# A nanobody across the helix and strands of DUF4258

The surface this nanobody covers runs from the target's N-terminal loop, across one face of a helix, to neighboring strands and a turn. It mixes hydrophobic side chains, exposed backbone and scattered charges. The target is a DUF4258 domain-containing protein from Pseudomonadota.

Target sequence: MKLGIVSSHARMSMKRRGIPPLALETLFAYGRIEHAPHGSRVVYFSRVGKAALSKLHPPKQIDRWADMYAVLDPQNEVITVGYRTNRIRRH

Starting nanobody: EVQLVESGGGVVQPGGSLRLSCVASRITSSLALMAWYRQTPGNQRDWLATINLAGNTEYADSVKGRFTVSRDNAKNTVYLQMNSLRPEDTALYYCRDLFGDYWGQGTLVTVSS

A model of the two together, with the target as the first chain:
Amino acid sequence: MKLGIVSSHARMSMKRRGIPPLALETLFAYGRIEHAPHGSRVVYFSRVGKAALSKLHPPKQIDRWADMYAVLDPQNEVITVGYRTNRIRRH
Amino acid sequence: EVQLVESGGGVVQPGGSLRLSCVASRITSSLALMAWYRQTPGNQRDWLATINLAGNTEYADSVKGRFTVSRDNAKNTVYLQMNSLRPEDTALYYCRDLFGDYWGQGTLVTVSS
């Protein structure tokens, strides 16, 4: 799989955290995209998206990925990939 | 590898409509996140709209309310419906597989009286 939109920083974070390319692809395929300040966007699984995933994937995989998020810059490059360990609202 | 081919461009009067198509072939990716861009001479490509596999969409402010992106996953095709066209919409229109970072070759839209 080609990861042309993922920055070097984000790729290193994925490797460090054990996030496979399939997990990120799944996030983009089914995730909700919300606008954030300065033209960035946050992609994450909504409650509806998590329900849809549970019909397609094993429960253990869903638990691992459910709190994953990604941040896109204004040029559609993925600059951050991580997990939400606590609900934090963006301003 | 993905090959993307845009079509549906042409000459149209202000206020008119066009529907662009982007057909994907040689598919080795899910086409998880697809986008439309446009480019005028001497400028960078401008993002217009994004659609993911689940059908979630996002639009640039300049086209919101006038353009609609959609997809037919059975045909591996993404569409851009352009309504209320203006002369400033004249451009070369590209589709892009964002995740795989593949581009089509573009289709020309000219809006003139």

All structures and outcomes here are computed predictions of the interface, not measurements. Residues are numbered sequentially along each chain, not by an antibody scheme. Every step changes only the binder and is compared with the best design so far, initially the starting sequence.

## The helix end at target Ala29 and Tyr30

How would glycine in place of Ala32 and alanine in place of Leu53 affect binding? Very negatively, most likely. Ala32 in CDR1 and Leu53 in CDR2 both rest on target Ala29, and Leu53 also covers target Tyr30. Trimming them plausibly removes hydrophobic contact, and the variant finds no reliable binding position.

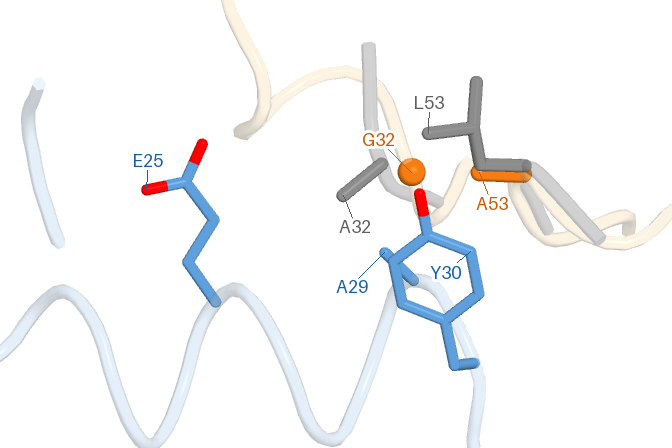
Ala53 and Gly32 near target Glu25, Ala29 and Tyr30, with old side chains gray, new ones orange and target residues blue. In every panel, a dashed line is a polar contact in that particular model; only those that persist from model to model count as bonds in the text.

If we put proline in place of Leu33 and valine in place of Leu53, should the binder improve? No, expect a steep decline. Leu33 in CDR1 lies against target Phe28. Proline constrains the backbone and valine has less reach than leucine, either of which might explain why docking becomes uncertain.

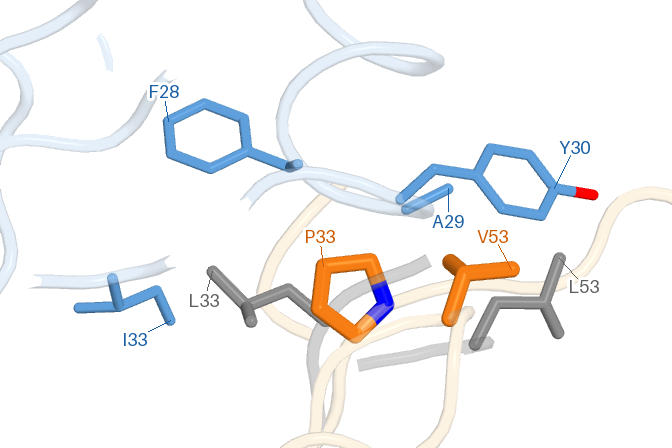
Val53 and Pro33, overlaid on the earlier pose, with target Phe28, Ala29, Tyr30 and Ile33.

True or false: serine in place of Leu53, with asparagine in place of Glu58, favors binding. False; the prediction is far worse. Glu58 in CDR2 hydrogen-bonds to target His35 and forms a salt bridge with target Arg41. Asparagine gives up that charge, serine gives up hydrophobic bulk, and no dependable complex emerges.

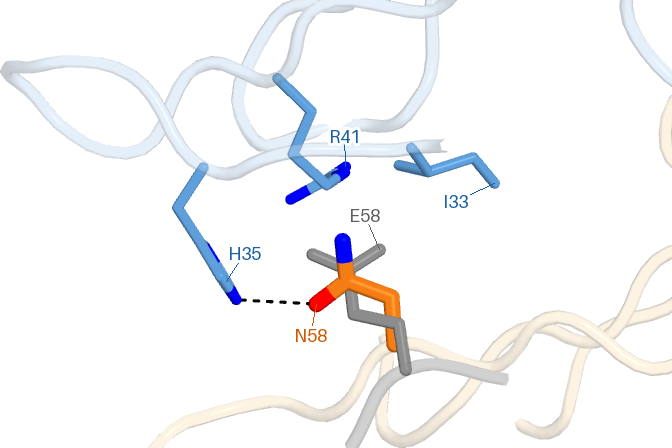
Asparagine at 58 beside target Ile33, His35 and Arg41.

Does phenylalanine in place of Asn52, with arginine in place of Leu53, sacrifice binding strength? Yes, predicted strength falls. Asn52 in CDR2 hydrogen-bonds to the backbone of target Phe28, Ala29 and Gly31, where the helix ends. A phenyl ring cannot make those bonds, and the variant's placement is doubtful.

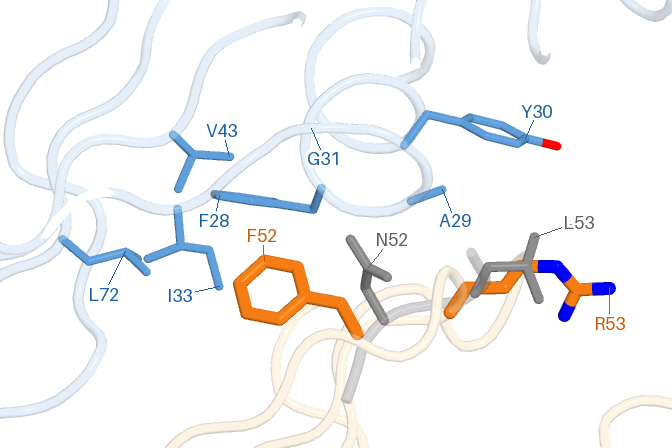
Phe52 and Arg53 by target residues Phe28 through Gly31.

## The Phe28 patch and its borders

With aspartate in place of Ala32 and tryptophan in place of Phe99, do we lose affinity? Yes, predicted affinity falls sharply. Phe99 in CDR3 nestles among target Met1, Leu3, Leu24, Glu25 and Phe28. Tryptophan may crowd that patch, or aspartate may be repelled by target Glu25; without a trustworthy structure, both are guesses.

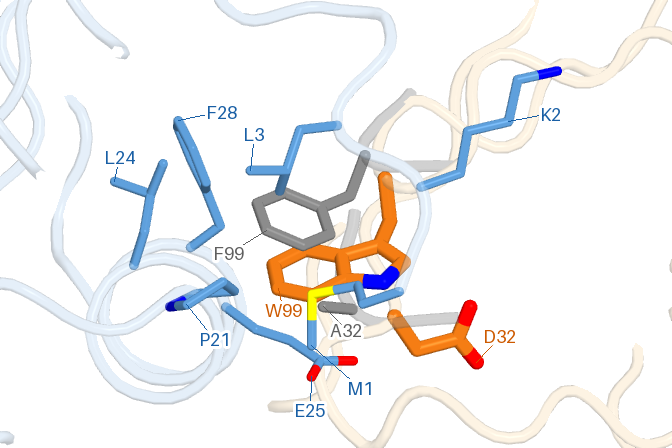
Trp99 and Asp32, overlaid on the earlier pose, with target Leu3, Leu24, Glu25 and Phe28.

What is the impact of isoleucine in place of Asn52, glycine in place of Asn56 and asparagine in place of Glu58? Strongly negative, most likely. Asn56 hydrogen-bonds to the backbone of target Gly31, so all three original CDR2 side chains make polar contacts. Disturbing them together may be why no clear binding mode remains.

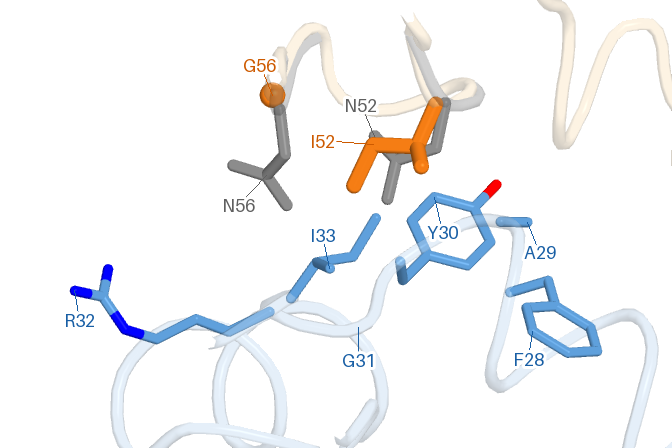
Ile52 and Gly56, overlaid on the earlier pose, along target Phe28 through Ile33.

Should we expect improvement from aspartate in place of Asn52 and glycine in place of Asp101? No, expect a large decline, with uncertain docking. Aspartate resembles asparagine in shape but cannot normally donate hydrogen bonds to backbone carbonyls. Glycine also removes the CDR3 side chain that touches target Gly4.

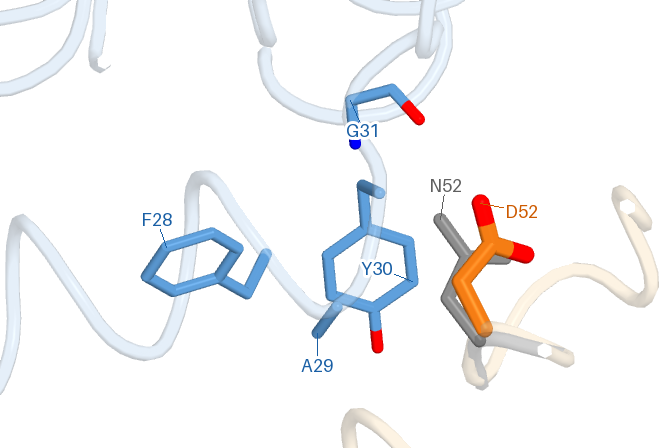
Asp52, overlaid on the earlier pose, with target Phe28 through Gly31.

True or false: glutamine in place of Phe99, with arginine in place of Gly100, helps binding. False; it is predicted to hurt badly, leaving no credible pose. Glutamine offers a polar amide to a largely hydrophobic patch. Gly100 only grazes target Lys2, where arginine could bring like charges together.

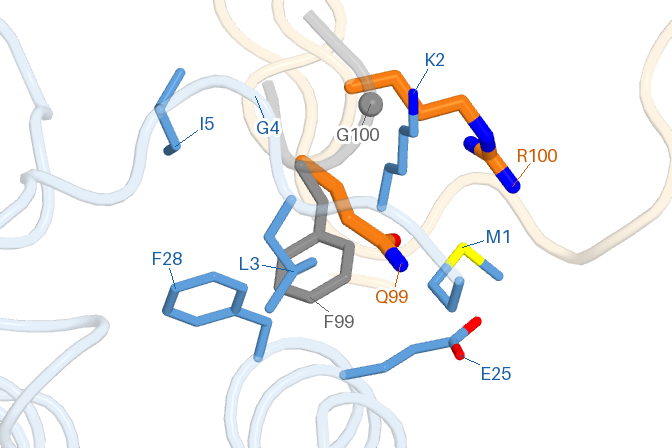
Gln99 and Arg100 near target Met1 through Ile5, Glu25 and Phe28.

Is strength sacrificed by tryptophan in place of Arg96, arginine in place of Leu98 and tyrosine in place of Asp101? Yes, heavily, in the prediction. Arg96 lightly brushes target Ile5 and Gln75, while Leu98 leans on target Asn76. Three larger side chains may overfill this side of CDR3, though the modelled complex is too uncertain to say.

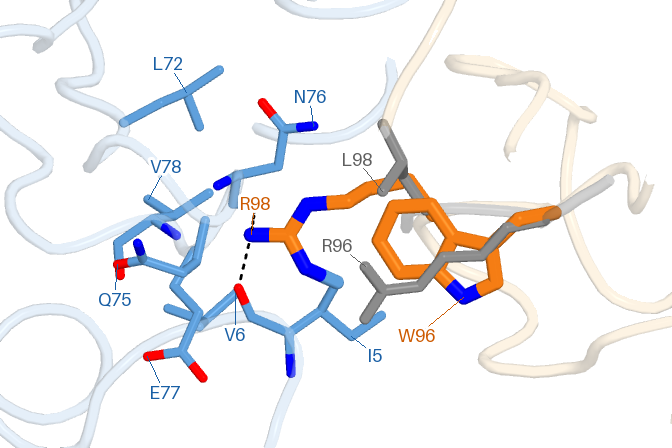
Arg98 and Trp96 near target Ile5, Gln75, Asn76 and Glu77.

Do we lose affinity with leucine in place of Ala32 and valine in place of Asn52? Yes, the expected loss is large, and the binder has no settled position. Leucine may be too long for the space against target Ala29, and valine's side chain cannot hydrogen-bond to the helix end.

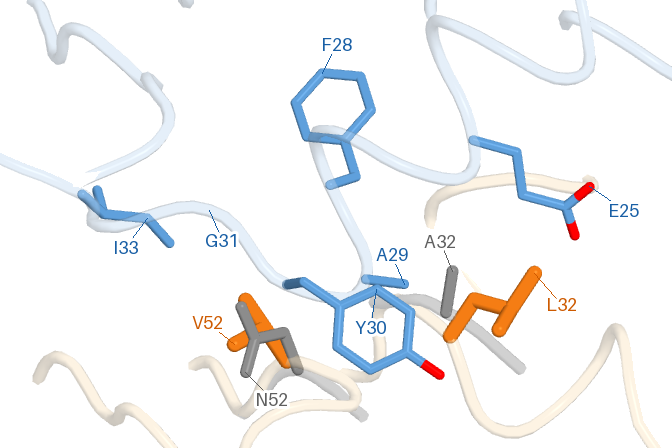
Val52 and Leu32, overlaid on the earlier pose, with target Glu25 and Phe28 through Gly31.

## From the helix face to the His35 strand

How would you describe the impact of proline in place of Ala32 and tyrosine in place of Phe99? Positive, most likely, and this becomes the best design so far. Where alanine touched only target Ala29, proline also reaches target Glu25 and Phe28, suggesting that a compact ring suits the helix face.

Tyr99 keeps most of phenylalanine's packing, loses target Met1 and adds a hydrogen bond to the backbone of target Pro21. Binder Asn56 also gains a bond to the backbone of target Tyr30. The credit cannot be split between the two changes.

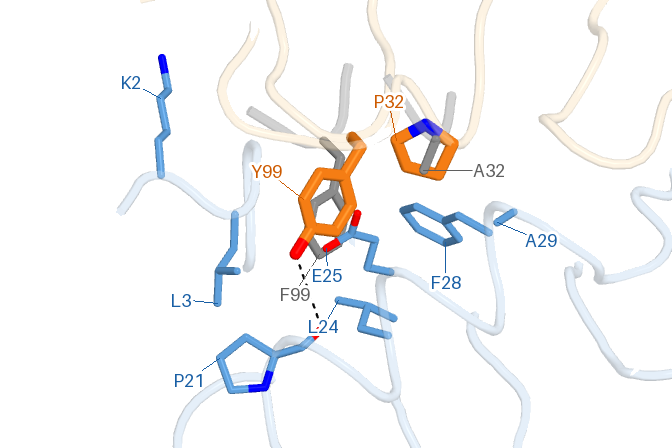
Tyr99 and Pro32 with target Leu3, Pro21, Leu24, Glu25, Phe28 and Ala29.

If we introduce leucine in place of Glu58 and phenylalanine in place of Tyr99, should the binder improve? Yes, improvement is expected, and both changes carry forward alongside Pro32. In the preceding model, Glu58 merely rests on target His35, without its original salt bridge. Leucine spreads across target Ile33, Glu34, His35 and Arg41, so this strand surface seems to welcome a nonpolar side chain. Binder Tyr59 gains a backbone hydrogen bond to target His35.

The restored Phe99 drops the bond to target Pro21, recovers target Met1 and pairs backbones with target Gly4. The tyrosine hydroxyl thus appears dispensable.

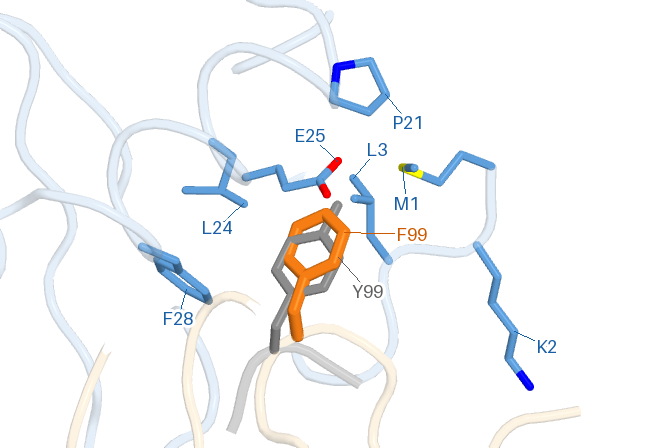
Phenylalanine at 99 among target Met1, Leu3, Pro21, Leu24, Glu25 and Phe28.

True or false: arginine in place of Thr50, with tyrosine in place of Ala54, favors binding. False; the computed result is much worse, with no convincing placement. Thr50 just skims target Ile33. Ala54 sits on target Tyr30 and shares a backbone hydrogen bond with target Ala29, a close approach that may leave little room for a ring.

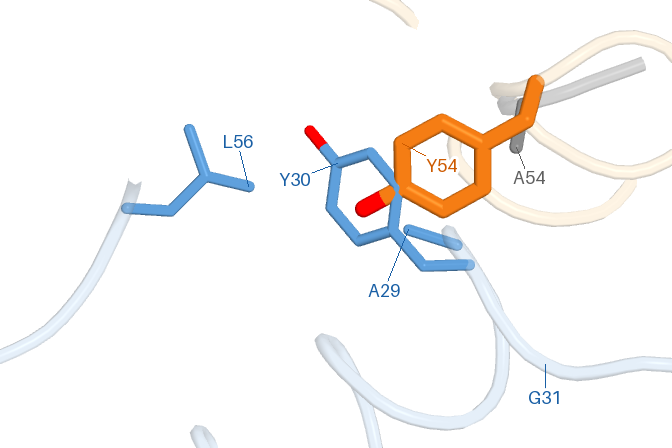
Tyr54, overlaid on the earlier pose, with target Ala29, Tyr30, Gly31 and Leu56.

Does glutamate in place of Leu33, with histidines in place of Leu58 and Tyr59, sacrifice strength? Yes, a large loss is predicted, and docking turns unreliable. Glutamate brings charge against target Phe28, and His58 makes the strand contact more polar. Tyr59 bonds through its backbone, so its contacts say little about that swap.

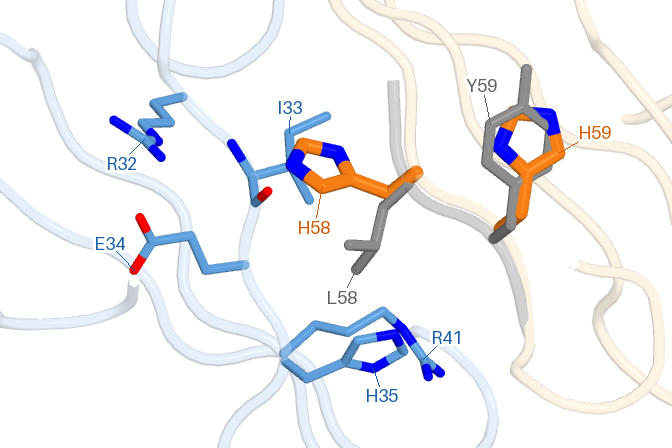
His58 and His59, overlaid on the earlier pose, with target Arg32 through His35 and Arg41.

## CDR2 and its neighbors

With serine in place of Asn52, tyrosine in place of Leu53 and serine in place of Asp101, do we lose affinity? No, we are predicted to gain it, and all three changes carry forward. Ser52 keeps a hydrogen bond to the backbone of target Ala29 but gives up those to target Phe28 and Gly31, so asparagine's full network is evidently not essential.

Leu53, by now touching only target Ala29, gives way to a ring that covers target Tyr30 too, although its backbone bond to Ala29 goes. Ser101 touches target Gly4 and Ile5, just as aspartate does in the preceding model. Elsewhere, binder Ser30 regains hydrogen bonds to target Glu25, and binder Arg96 forms a salt bridge with target Glu77. Broader packing and these polar contacts may explain the gain, but no single change is isolated.

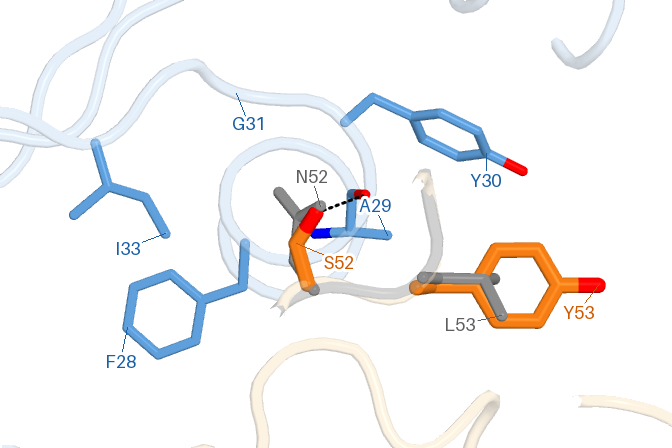
Ser52 and Tyr53 with target Phe28 through Gly31 and Ile33.

What is the impact of lysine in place of Ser29 and leucine in place of Tyr59? Severely negative, most likely, with no secure pose. Ser29 in CDR1 hardly meets target Glu25, and leucine could in principle keep Tyr59's backbone bond to target His35. The contacts do not explain this result.

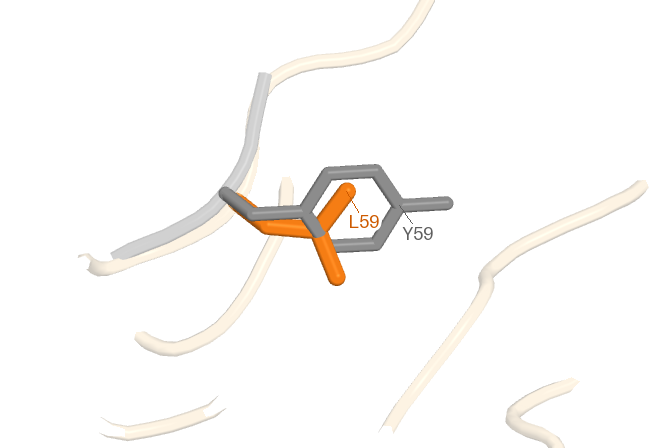
Leucine at 59, overlaid on the earlier pose, with no target residue close enough to draw.

Should isoleucine in place of Tyr53 and glycine in place of Ala54 improve the binder? No, expect a major decline and an unresolved binding position. Both original side chains lie on target Tyr30. Losing the ring and the methyl group plausibly thins that contact, and glycine may loosen the loop.

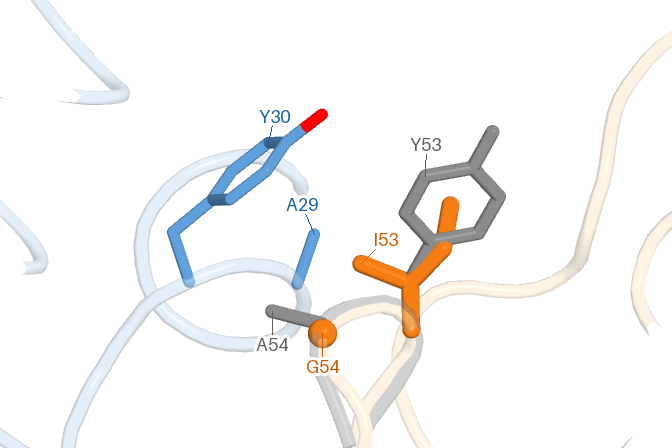
Gly54 and Ile53, overlaid on the earlier pose, with target Ala29 and Tyr30.

True or false: leucine in place of Thr50, with tryptophan in place of Ala54, favors binding. False; it is predicted to be far worse, with doubtful docking. Thr50 sits at the fringe of target Ile33 and Asn76. As in the step with Arg50 and Tyr54, both positions grow together, so crowding at either could be responsible.

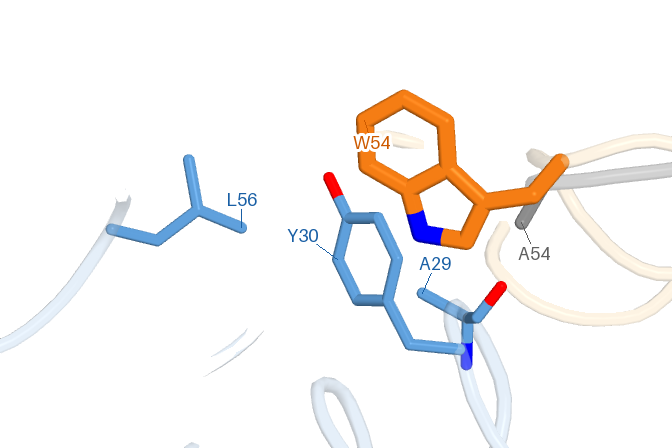
Trp54, overlaid on the earlier pose, with target Ala29, Tyr30 and Leu56.

Do arginine in place of Tyr53, proline in place of Leu58 and isoleucine in place of Leu98 sacrifice strength? Yes, predicted strength drops steeply, and the complex is poorly defined. Arginine replaces the ring over target Tyr30, proline may distort the stretch lying along target His35, and isoleucine reshapes the contact with target Ile5 and Asn76.

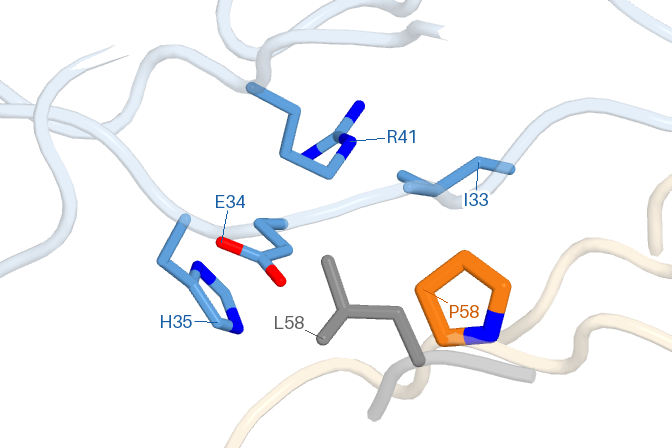
Proline at 58 beside target Ile33, Glu34, His35 and Arg41.

## What this surface wants

The best design overall carries Pro32, Ser52, Tyr53, Leu58 and Ser101, with Phe99 as it began. Its interface is confidently modelled, and it is predicted to be far better than the start.

Final nanobody: EVQLVESGGGVVQPGGSLRLSCVASRITSSLPLMAWYRQTPGNQRDWLATISYAGNTLYADSVKGRFTVSRDNAKNTVYLQMNSLRPEDTALYYCRDLFGSYWGQGTLVTVSS

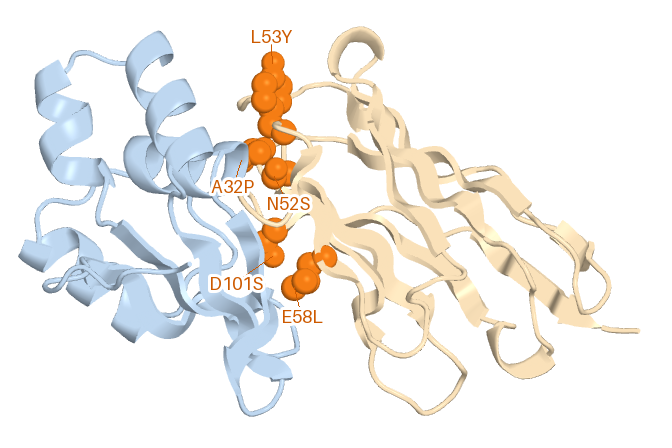
The whole final complex, target pale blue and binder pale orange, with side chains that differ from the start as orange spheres.

The predictions favor close nonpolar packing on the target's helix: a compact proline at binder position 32, leucine at 33, and phenylalanine or tyrosine at 99 in the patch around target Leu3, Leu24 and Phe28. At the helix end, they favor a neutral hydrogen-bond donor at 52, tyrosine or leucine at 53 and a small alanine at 54. Leucine at 58 suits the strand around target His35.

Polar contacts surround this packing in the best model: binder Ser30 with target Glu25, binder Asn56 with target Gly31, binder Tyr37 with target Asn76, and binder Arg96 with target Glu77.

Because changes always come in groups, the warnings are tentative. The predictions favor avoiding new charges at binder positions 32, 33 and 53, nonpolar or acidic side chains at 52, shrinking 53, enlarging 50 and 54 together, and tryptophan or glutamine at 99.